User: The target is a cell wall hydrolase with a SleB domain, and the binder is an 89-residue minibinder. What kind of protein is the target, and what does its binding site look like?
Target sequence: MTEAILCLAIAIYNESKGEPTKGQYAVAEVIHNRSNHNDYPDSYCGVVKQRGQFSWYKGSQSLKPPKHENKAWDESLKVAKNFSTKKTNYTKGSLYFNHQRLGVRFGKTLKCKIGNHVFF
Starting binder sequence: QSPLERLAAMSPEEFVRVLRRLAERPERLDPEIRRDLEEMLRDHDRNEAARRARGGPSPAEEGAMQGFLNVLAREDPAVLERTIREEAQ

Backbone model:
């Protein structure tokens, strides 16, 4: 398992465990889209580790897989591996997402709603 | 509308003004949230010249504001509501 796939899977797990499969791909897409944007680091691990972006990231310990059998982790890892092989674009190039209760940020335009998330 | 939902709807400038007011009363905050808030504001200040030259926050700065909303979701809503009200005065 590559470091890039691990970083992606950890982010999918923390941001979208319990969401439908499509919503997990959508989170992967945001990380991928950021990694291709000039204002972000150019790797999945860079994007995931970037200070302030993901509240659950506190350092290298945050990138450790669950130690015991974990169905949500298995799904997140499967999504990360599949996405790395064949990219999806459900989110239409979104750079951001939020829980639907919090909505789209000021001045941004909704691109899609998947599961409990809005993407913009 | 909850205080978190109100914060999520604020412009970047408005959101940061509320964050600075939160930082003025660190005794009101969970210690971990206070640490994250101080870090967020330091990063925001560090980016000031670039943000001014560009005419607004970068995509990464917008992403950091989204990230910090998740931090604030763990704070006492009454602290958030009081701070929003105080900033509006």
């Amino acid at each position: 398992m590559t470091e890039a796939i691990l970083c992606l899977a950890i982010a999918i797990y923390n941001e979208s465990k319990g969401e439908p499969t499509k919503g997990q791909y959508a989170v992967a897409e945001v990380i991928h889209n950021r990694s291709n944007h000039n204002d972000y680091p150019d790797s999945y691990c860079g994007v995931v580790k970037q200070r302030g972006q993901f509240s659950w990231y506190k350092g290298s310990q945050s990138l450790k897989p669950p130690k015991h059998e974990n169905k949500a982790w298995d799904e997140s890892l499967k999504v990360a591996k599949n996405f790395s092989t064949k990219k999806t674009n459900y989110t239409k190039g979104s750079l951001y997402f939020n829980h639907q209760r919090l909505g789209v940020r000021f001045g941004k335009t909704l691109k899609c709603k998947i599961g409990n998330h809005v993407f913009f | 509308q909850s205080p978190l939902e109100r914060l999520a709807a604020m412009s970047p400038e408005e959101f940061v003004r509320v964050l600075r007011r939160l930082a003025e009363r660190p005794e009101r905050l969970d210690p971990e949230i206070r640490r994250d808030l101080e870090e967020m504001l330091r990063d925001h200040d560090r980016n000031e010249a670039a943000r001014r030259a560009r005419g607004g926050p970068s995509p990464a700065e917008e992403g950091a504001m989204q990230g910090f909303l998740n931090v604030l979701a763990r704070e006492d809503p009454a602290v958030l509501e009081r701070t929003i009200r105080e900033e509006a005065q």

Advisor: SleB-type hydrolases are best known for helping to break down the peptidoglycan cortex of bacterial spores during germination, and the chain shown may be just one domain of the protein. The site is rich in positive charge, with target residues R51, K58, R101, R105 and K108. Between these lie aromatic residues, including Y40, Y96, F97 and F106, along with the greasy L102 and the acidic D39.

The starting binder meets this surface with three helices and a loop. Near its start, binder L4 and A8 rest against target L102, E5 lies on R101, and S11 covers F106. Binder D36 and D43 form salt bridges with target K58 and R51. On the last helix, P59, A60, E62 and Q66 cover the region from D39 to K108. Everything here, structures and outcomes alike, comes from computer prediction, and no experiment has tested it.

User: The starting design is the current lead. Does the S11→G/M65→Y mutant bring about stronger predicted binding?

Advisor: No, predicted binding weakens by a large margin, so the lead stays. Binder S11, in a loop, packs against target F106, and G11 hardly reaches it. Binder M65, on the last helix, has only a slight contact with target R105, and Y65 does no better. Glycine has no side chain to cover F106, which may be part of the cost, but the two changes were made together and can't be separated.

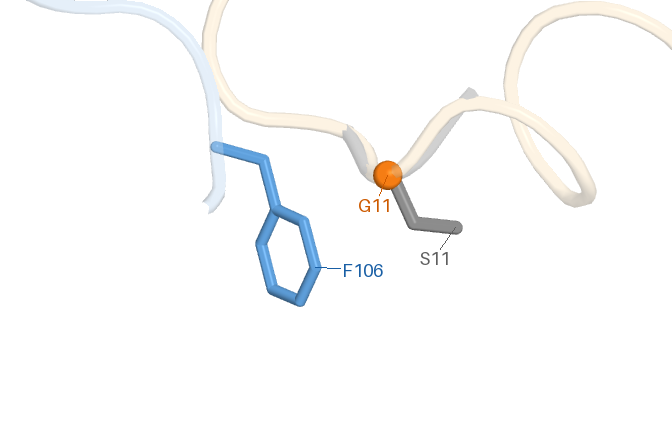
The S11→G change beside target F106, with the old side chain gray, the new one orange and the target blue. The close-ups each come from a single predicted structure, whose polar contacts are dashed; a bond that most other predictions lack is treated as absent in the text.

User: Does A8→G reduce how well the binder is predicted to hold the target?

Advisor: Yes, the predicted hold is reduced, and the lead is kept. A8 sits on the binder's first helix with its small side chain against target L102. G8 loses that packing, though its backbone gains a hydrogen bond to target R105, and binder E62 now forms a salt bridge with K108. The likely reason is the lost methyl group, whose greasy contact with L102 the new polar contacts don't seem to repay.

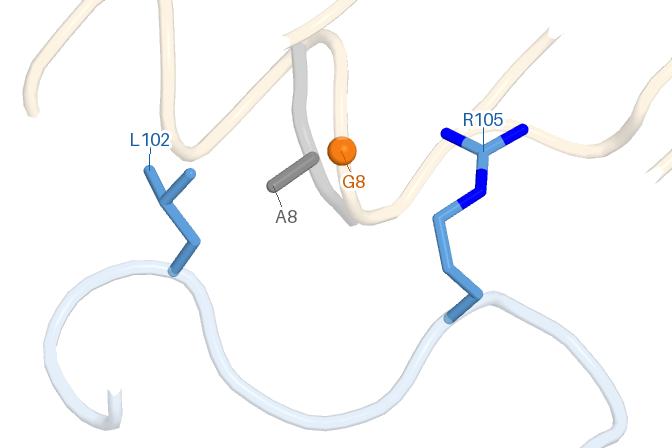
The A8→G change, shown with target L102 and R105.

User: Is E5→Y/P59→Y a favourable pair of changes for binding this target?

Advisor: No, it is predicted to be clearly unfavourable, and the lead stands. In the lead, binder E5 packs on target R101, while P59, at the start of the last helix, packs on H37 and D39 and hydrogen-bonds through its backbone to Y40 and Y96. The mutant has no reliable modelled pose, so no new contacts can be read. Tyrosine is much bulkier than proline and may not fit at 59, but the pair doesn't show which change does the harm.

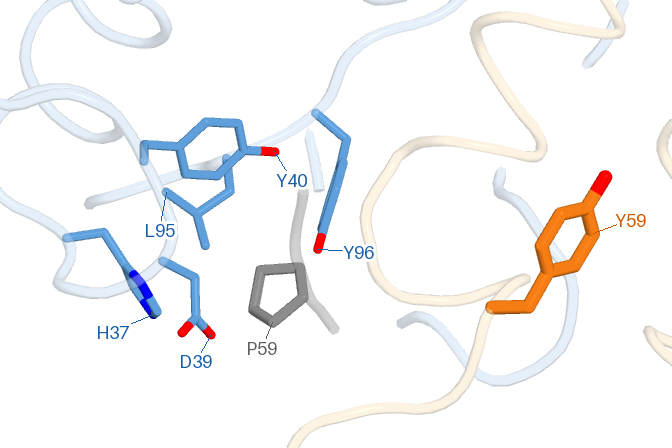
The P59→Y change laid onto the earlier design's pose, near target H37, D39, Y40, L95 and Y96.

User: Would A60→V/E62→R be a step backward for this binder?

Advisor: Yes, predicted binding worsens greatly, and the lead is unchanged. Binder A60 packs on target D39 and Y40 and hydrogen-bonds through its backbone to Q53. Its neighbour E62 packs on Y96 and K108. The model gives no trustworthy placement for the mutant. R62 would bring a positive charge towards K108, a plausible source of repulsion, although V60 could be to blame instead.

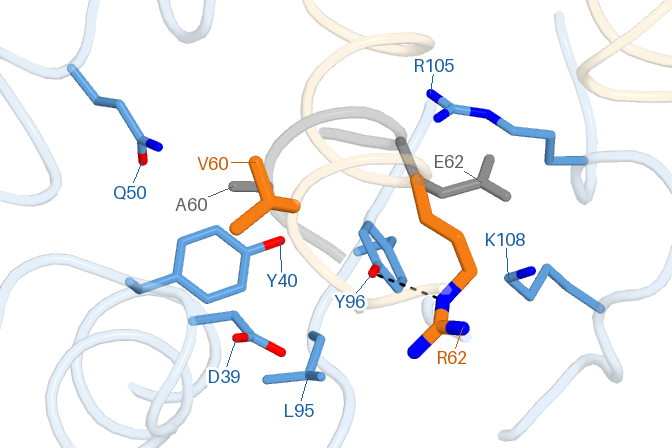
The A60→V and E62→R changes, with target D39, Y40, Q50, L95, Y96, R105 and K108.

User: Evaluate how A60→D, on its own, affects the binder compared with the current lead.

Advisor: It probably underperforms the lead by a wide margin, so nothing is carried forward. This single change is enough to lose the confident pose, and with it the modelled packing on target D39 and Y40 and the backbone bond to Q53. Aspartate is larger than alanine and negatively charged, so it may be repelled by target D39.

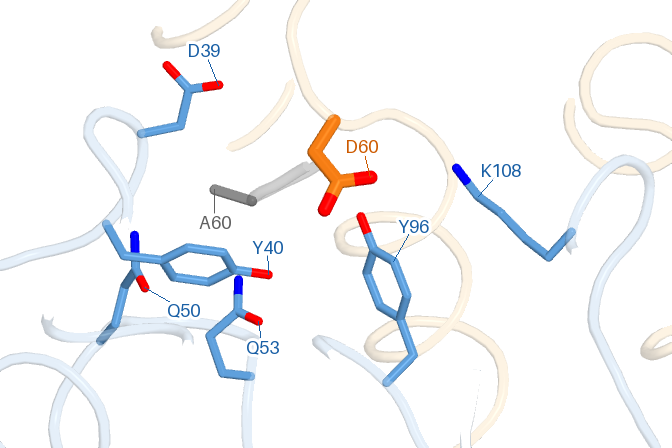
The A60→D change laid onto the earlier design's pose, near target D39, Y40, Q50, Q53, Y96 and K108.

User: The next mutant needs to be at least as good as the current lead. Does L4→A clear that bar?

Advisor: No, it is predicted to fall far short, and the lead remains. Binder L4, near the start of the first helix, packs on target L102. With A4 the prediction no longer settles on a dependable complex. Alanine offers much less greasy surface than leucine, which may leave L102 poorly covered.

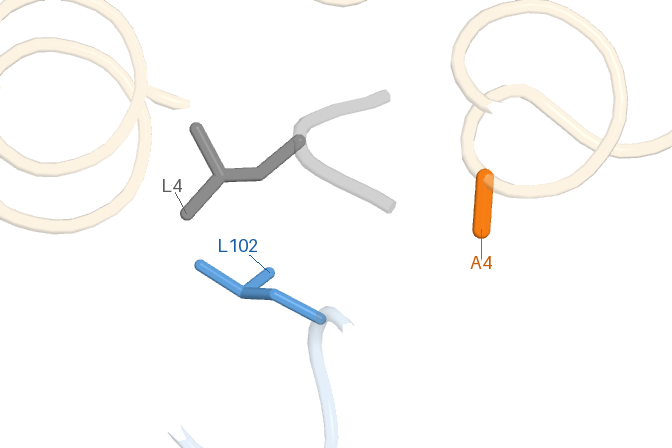
The L4→A change laid onto the earlier design's pose, beside target L102.

User: Does A8→H/E62→K bring about stronger predicted binding than the current lead?

Advisor: No, predicted binding is much weaker, and the lead holds. The starting contacts are A8 on target L102, and E62 on Y96 and K108. The mutant's pose is too uncertain to show what replaces them. K62 would put a positive charge near target K108, which probably doesn't help, but H8 is also far larger than alanine, and the two effects can't be told apart.

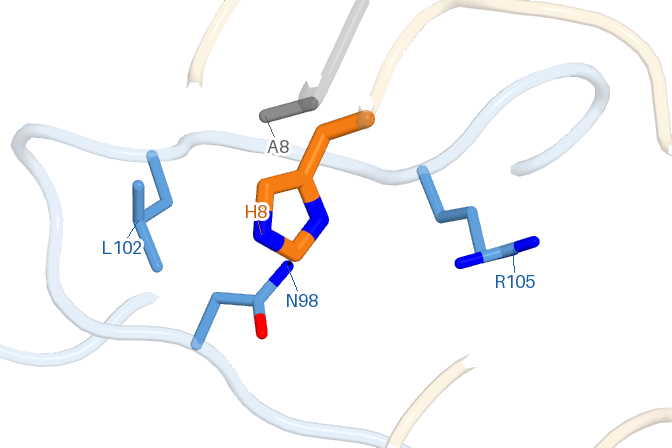
The A8→H change, shown with target N98, L102 and R105.

User: Does M40→Q/P59→A reduce how well the binder is predicted to hold on?

Advisor: No, the predicted hold becomes firmer, and this mutant becomes the current lead. Binder M40, on the third helix, has no steady contact with the target, and Q40 only grazes G52. At 59, alanine keeps the backbone hydrogen bonds to target Y40 and Y96, adds one to D39, and still packs on D39. Nearby, binder S58 now packs on D39, and E62 forms a salt bridge with K108. Proline has no backbone N–H, so alanine may simply have more ways to hydrogen-bond here. The share due to Q40 is unknown.

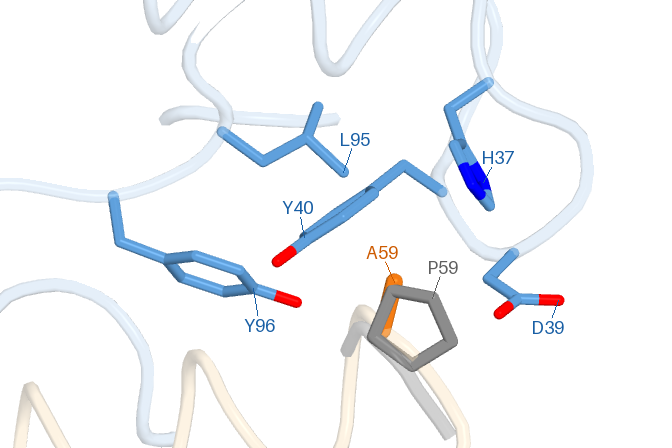
The P59→A change, with target H37, D39, Y40, L95 and Y96.

User: With Q40 kept in the lead, is A59→P a favourable change?

Advisor: No, it is predicted to be unfavourable, so A59 stays. P59 packs on target H37, D39 and L95 and keeps its backbone bonds to Y40 and Y96, but loses the one to D39. Binder S58 also comes away from D39, while E62 and Q66 gain packing on K108 and R105. The lost D39 bond is a likely reason. Because only residue 59 differs, this comparison favours alanine over proline in its own right.

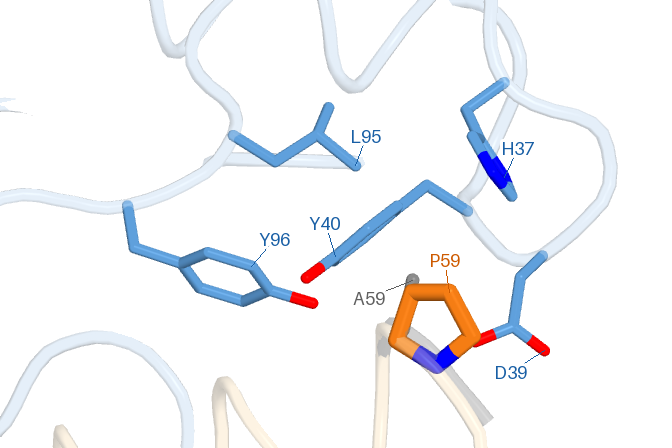
The A59→P change, with target H37, D39, Y40, L95 and Y96.

User: Would E5→D/Q66→R be a step backward?

Advisor: Yes, predicted binding worsens severely, and the lead is kept. Binder E5 packs on target R101. Q66, in the last helix, uses its side chain to hydrogen-bond to the backbone of F97 and to N98. The mutant gives no pose worth reading. R66 would place a positive charge close to target R105, which may be repulsive, but D5 is shorter than glutamate and could also contribute.

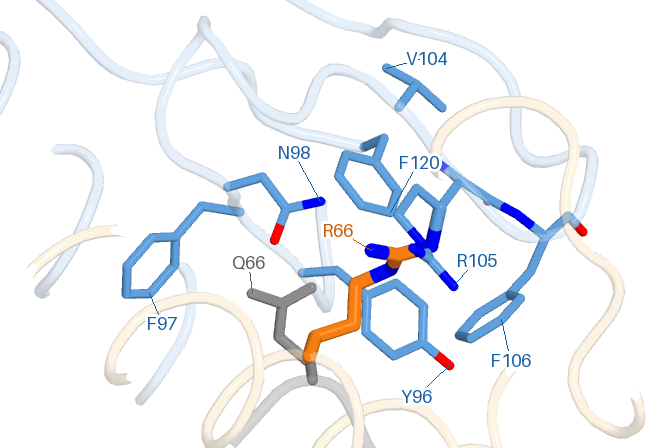
The Q66→R change, with target Y96, F97, N98, V104, R105, F106 and F120.

User: Evaluate how E5→L/A59→K affects the binder compared with the current lead.

Advisor: It probably underperforms the lead by a long way, and neither change is kept. Binder E5 loses its negative charge beside target R101, and the small A59, with its backbone bonds to D39, Y40 and Y96, gives way to a long, charged lysine. The modelled complex is again unreliable. Lysine's bulk may be hard to fit at 59, but L5 could be responsible too.

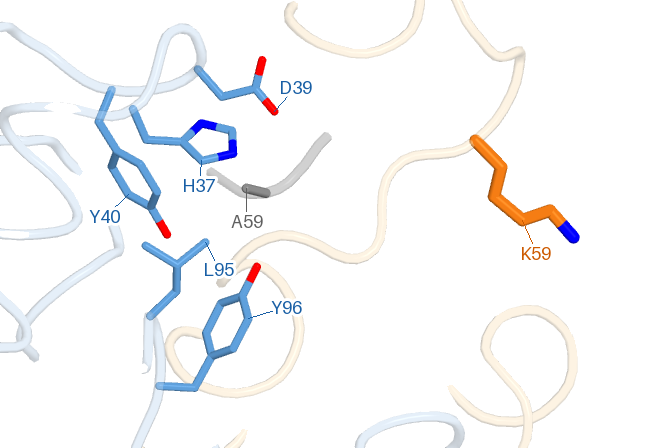
The A59→K change laid onto the earlier design's pose, near target H37, D39, Y40, L95 and Y96.

User: Does E5→Y, made alone this time, at least match the current lead?

Advisor: No, it is predicted to fall short, though the pose can still be read, and E5 remains. Y5 leaves target R101 and packs on L102 instead, while binder A8 gains a backbone hydrogen bond with F106. Losing a negative charge next to the positive R101 is a reasonable explanation, and the new contacts evidently don't make up for it.

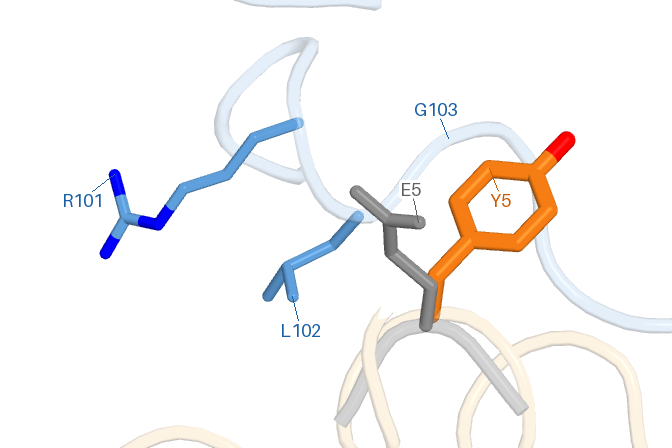
The E5→Y change, with target R101, L102 and G103.

User: Does E39→K bring about stronger predicted binding?

Advisor: No, predicted binding drops sharply, and the lead stays. Binder E39, on the third helix, packs on target R51 and forms a salt bridge with it. K39 still packs there, but now sets one positive charge against another, which is the probable cause. Elsewhere, binder E5 and A8 lose their packing on R101 and L102, and E62 exchanges its salt bridge with K108 for packing. A new salt bridge between binder E32 and target K58 doesn't rescue the mutant.

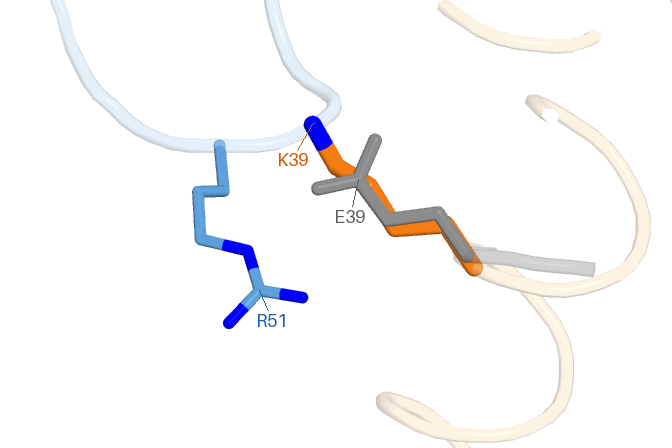
The E39→K change beside target R51.

User: A60→D comes up again, now on a lead with Q40 and A59. Does it reduce the predicted hold?

Advisor: Yes, the hold is again predicted to be greatly reduced, and A60 is retained. The lead's A60 packs on target D39 and Y40, with a backbone bond to Q53, and once more the mutant has no dependable pose. Repulsion from D39 remains a fair inference, and the improved surroundings don't make aspartate tolerable.

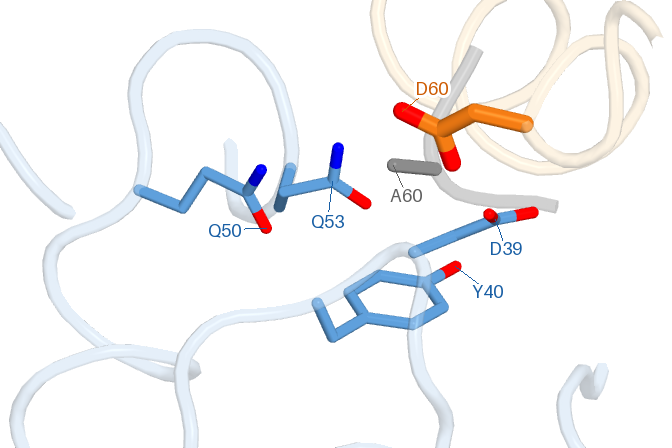
The A60→D change laid onto the earlier design's pose, near target D39, Y40, Q50 and Q53.

User: Is G67→N a favourable change for binding the target?

Advisor: Yes, it is predicted to be favourable, and N67 joins the current lead. Binder G67, on the last helix, only skims target G52, Q53 and S55. N67 packs on G52, Q53 and F54, and its side chain hydrogen-bonds to the backbone of G52 and S55. A polar side chain that can reach exposed backbone groups probably explains the gain. Binder E32 also forms a salt bridge with target K58, and R74 no longer sits near that lysine.

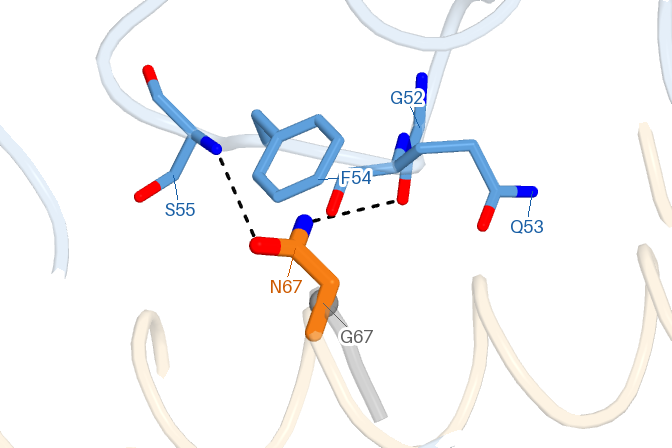
The G67→N change, with target G52, Q53, F54 and S55.

User: Would P12→L/N67→D be a step backward from there?

Advisor: Yes, predicted binding worsens markedly, so P12 and N67 stay. Binder P12 makes light contact with target R105 and F106, while N67 holds the backbone of G52 and S55. The mutant's pose can't be trusted. Aspartate lacks asparagine's amide group, which may cost some of that hydrogen bonding, but L12 could be at fault instead.

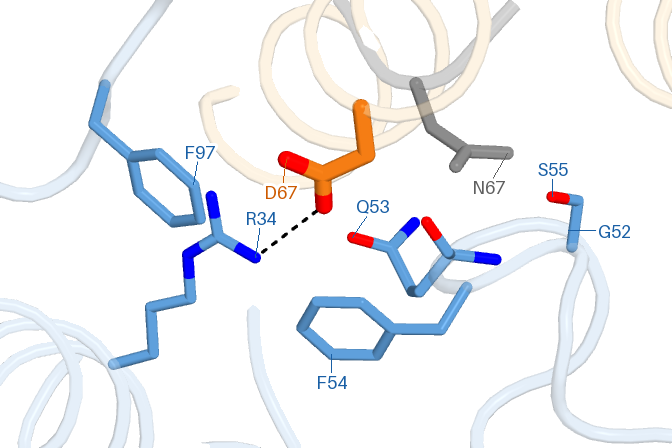
The N67→D change, with target R34, G52, Q53, F54, S55 and F97.

User: Evaluate how E62→L affects the binder compared with the current lead.

Advisor: It probably outperforms the lead, and L62 is carried forward. Binder E62 packs on target Y96 and forms a salt bridge with K108. L62 gives up that salt bridge but packs on both Y96 and F106, and binder A8 now also touches R105. A greasy side chain likely suits these two aromatic residues better than a charged one.

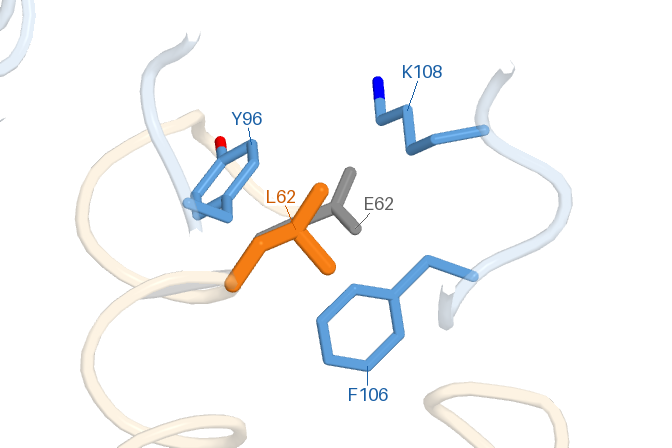
The E62→L change, with target Y96, F106 and K108.

User: Which design is best overall, and how does it differ from the start?

Advisor: The best is this last mutant, which carries M40→Q, P59→A, E62→L and G67→N. It is predicted to be far better than the starting design, with a confident modelled interface.
Final binder sequence: QSPLERLAAMSPEEFVRVLRRLAERPERLDPEIRRDLEEQLRDHDRNEAARRARGGPSAAELGAMQNFLNVLAREDPAVLERTIREEAQ

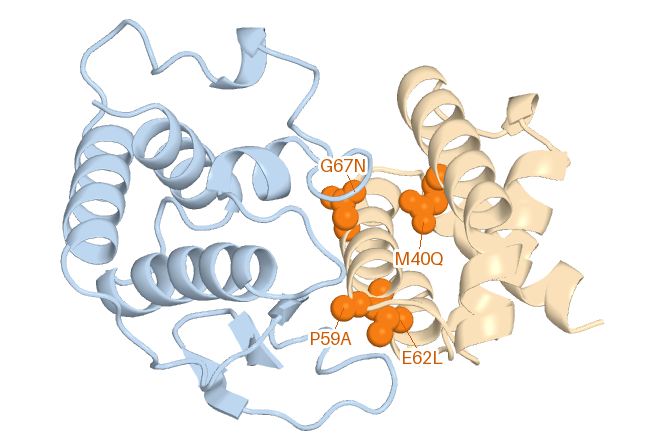
The whole final complex, with the target pale blue, the binder pale orange and the side chains that differ from the start as orange spheres.

User: What, then, does this target want from a binder?

Advisor: The predictions favor a last helix that fits closely. Position 59 wants a small residue, with alanine preferred to proline; tyrosine and lysine failed there, though only alongside changes at E5. Position 60 wants alanine, since aspartate failed twice on its own beside target D39. At 62, leucine suits target Y96 and F106 better than glutamate, while arginine and lysine appeared only in failed pairs. Q66 bonds to F97 and N98 and is best left alone, though its one replacement was also paired. At 67, asparagine beats glycine by reaching the backbone of G52 and S55.

The first helix needs greasy contact with target L102: leucine at 4, and alanine at 8, where glycine is worse. Glutamate at 5, near R101, is preferred to tyrosine.

On the third helix, acidic side chains suit the target's positive patches. E39 and D43 pair with R51, and E32 with K58; reversing the charge at 39 is costly.

The things to avoid are positive charge facing R51, negative charge at 60 near D39, and trimming the side chains that cover L102. The value of Q40 itself remains unsettled.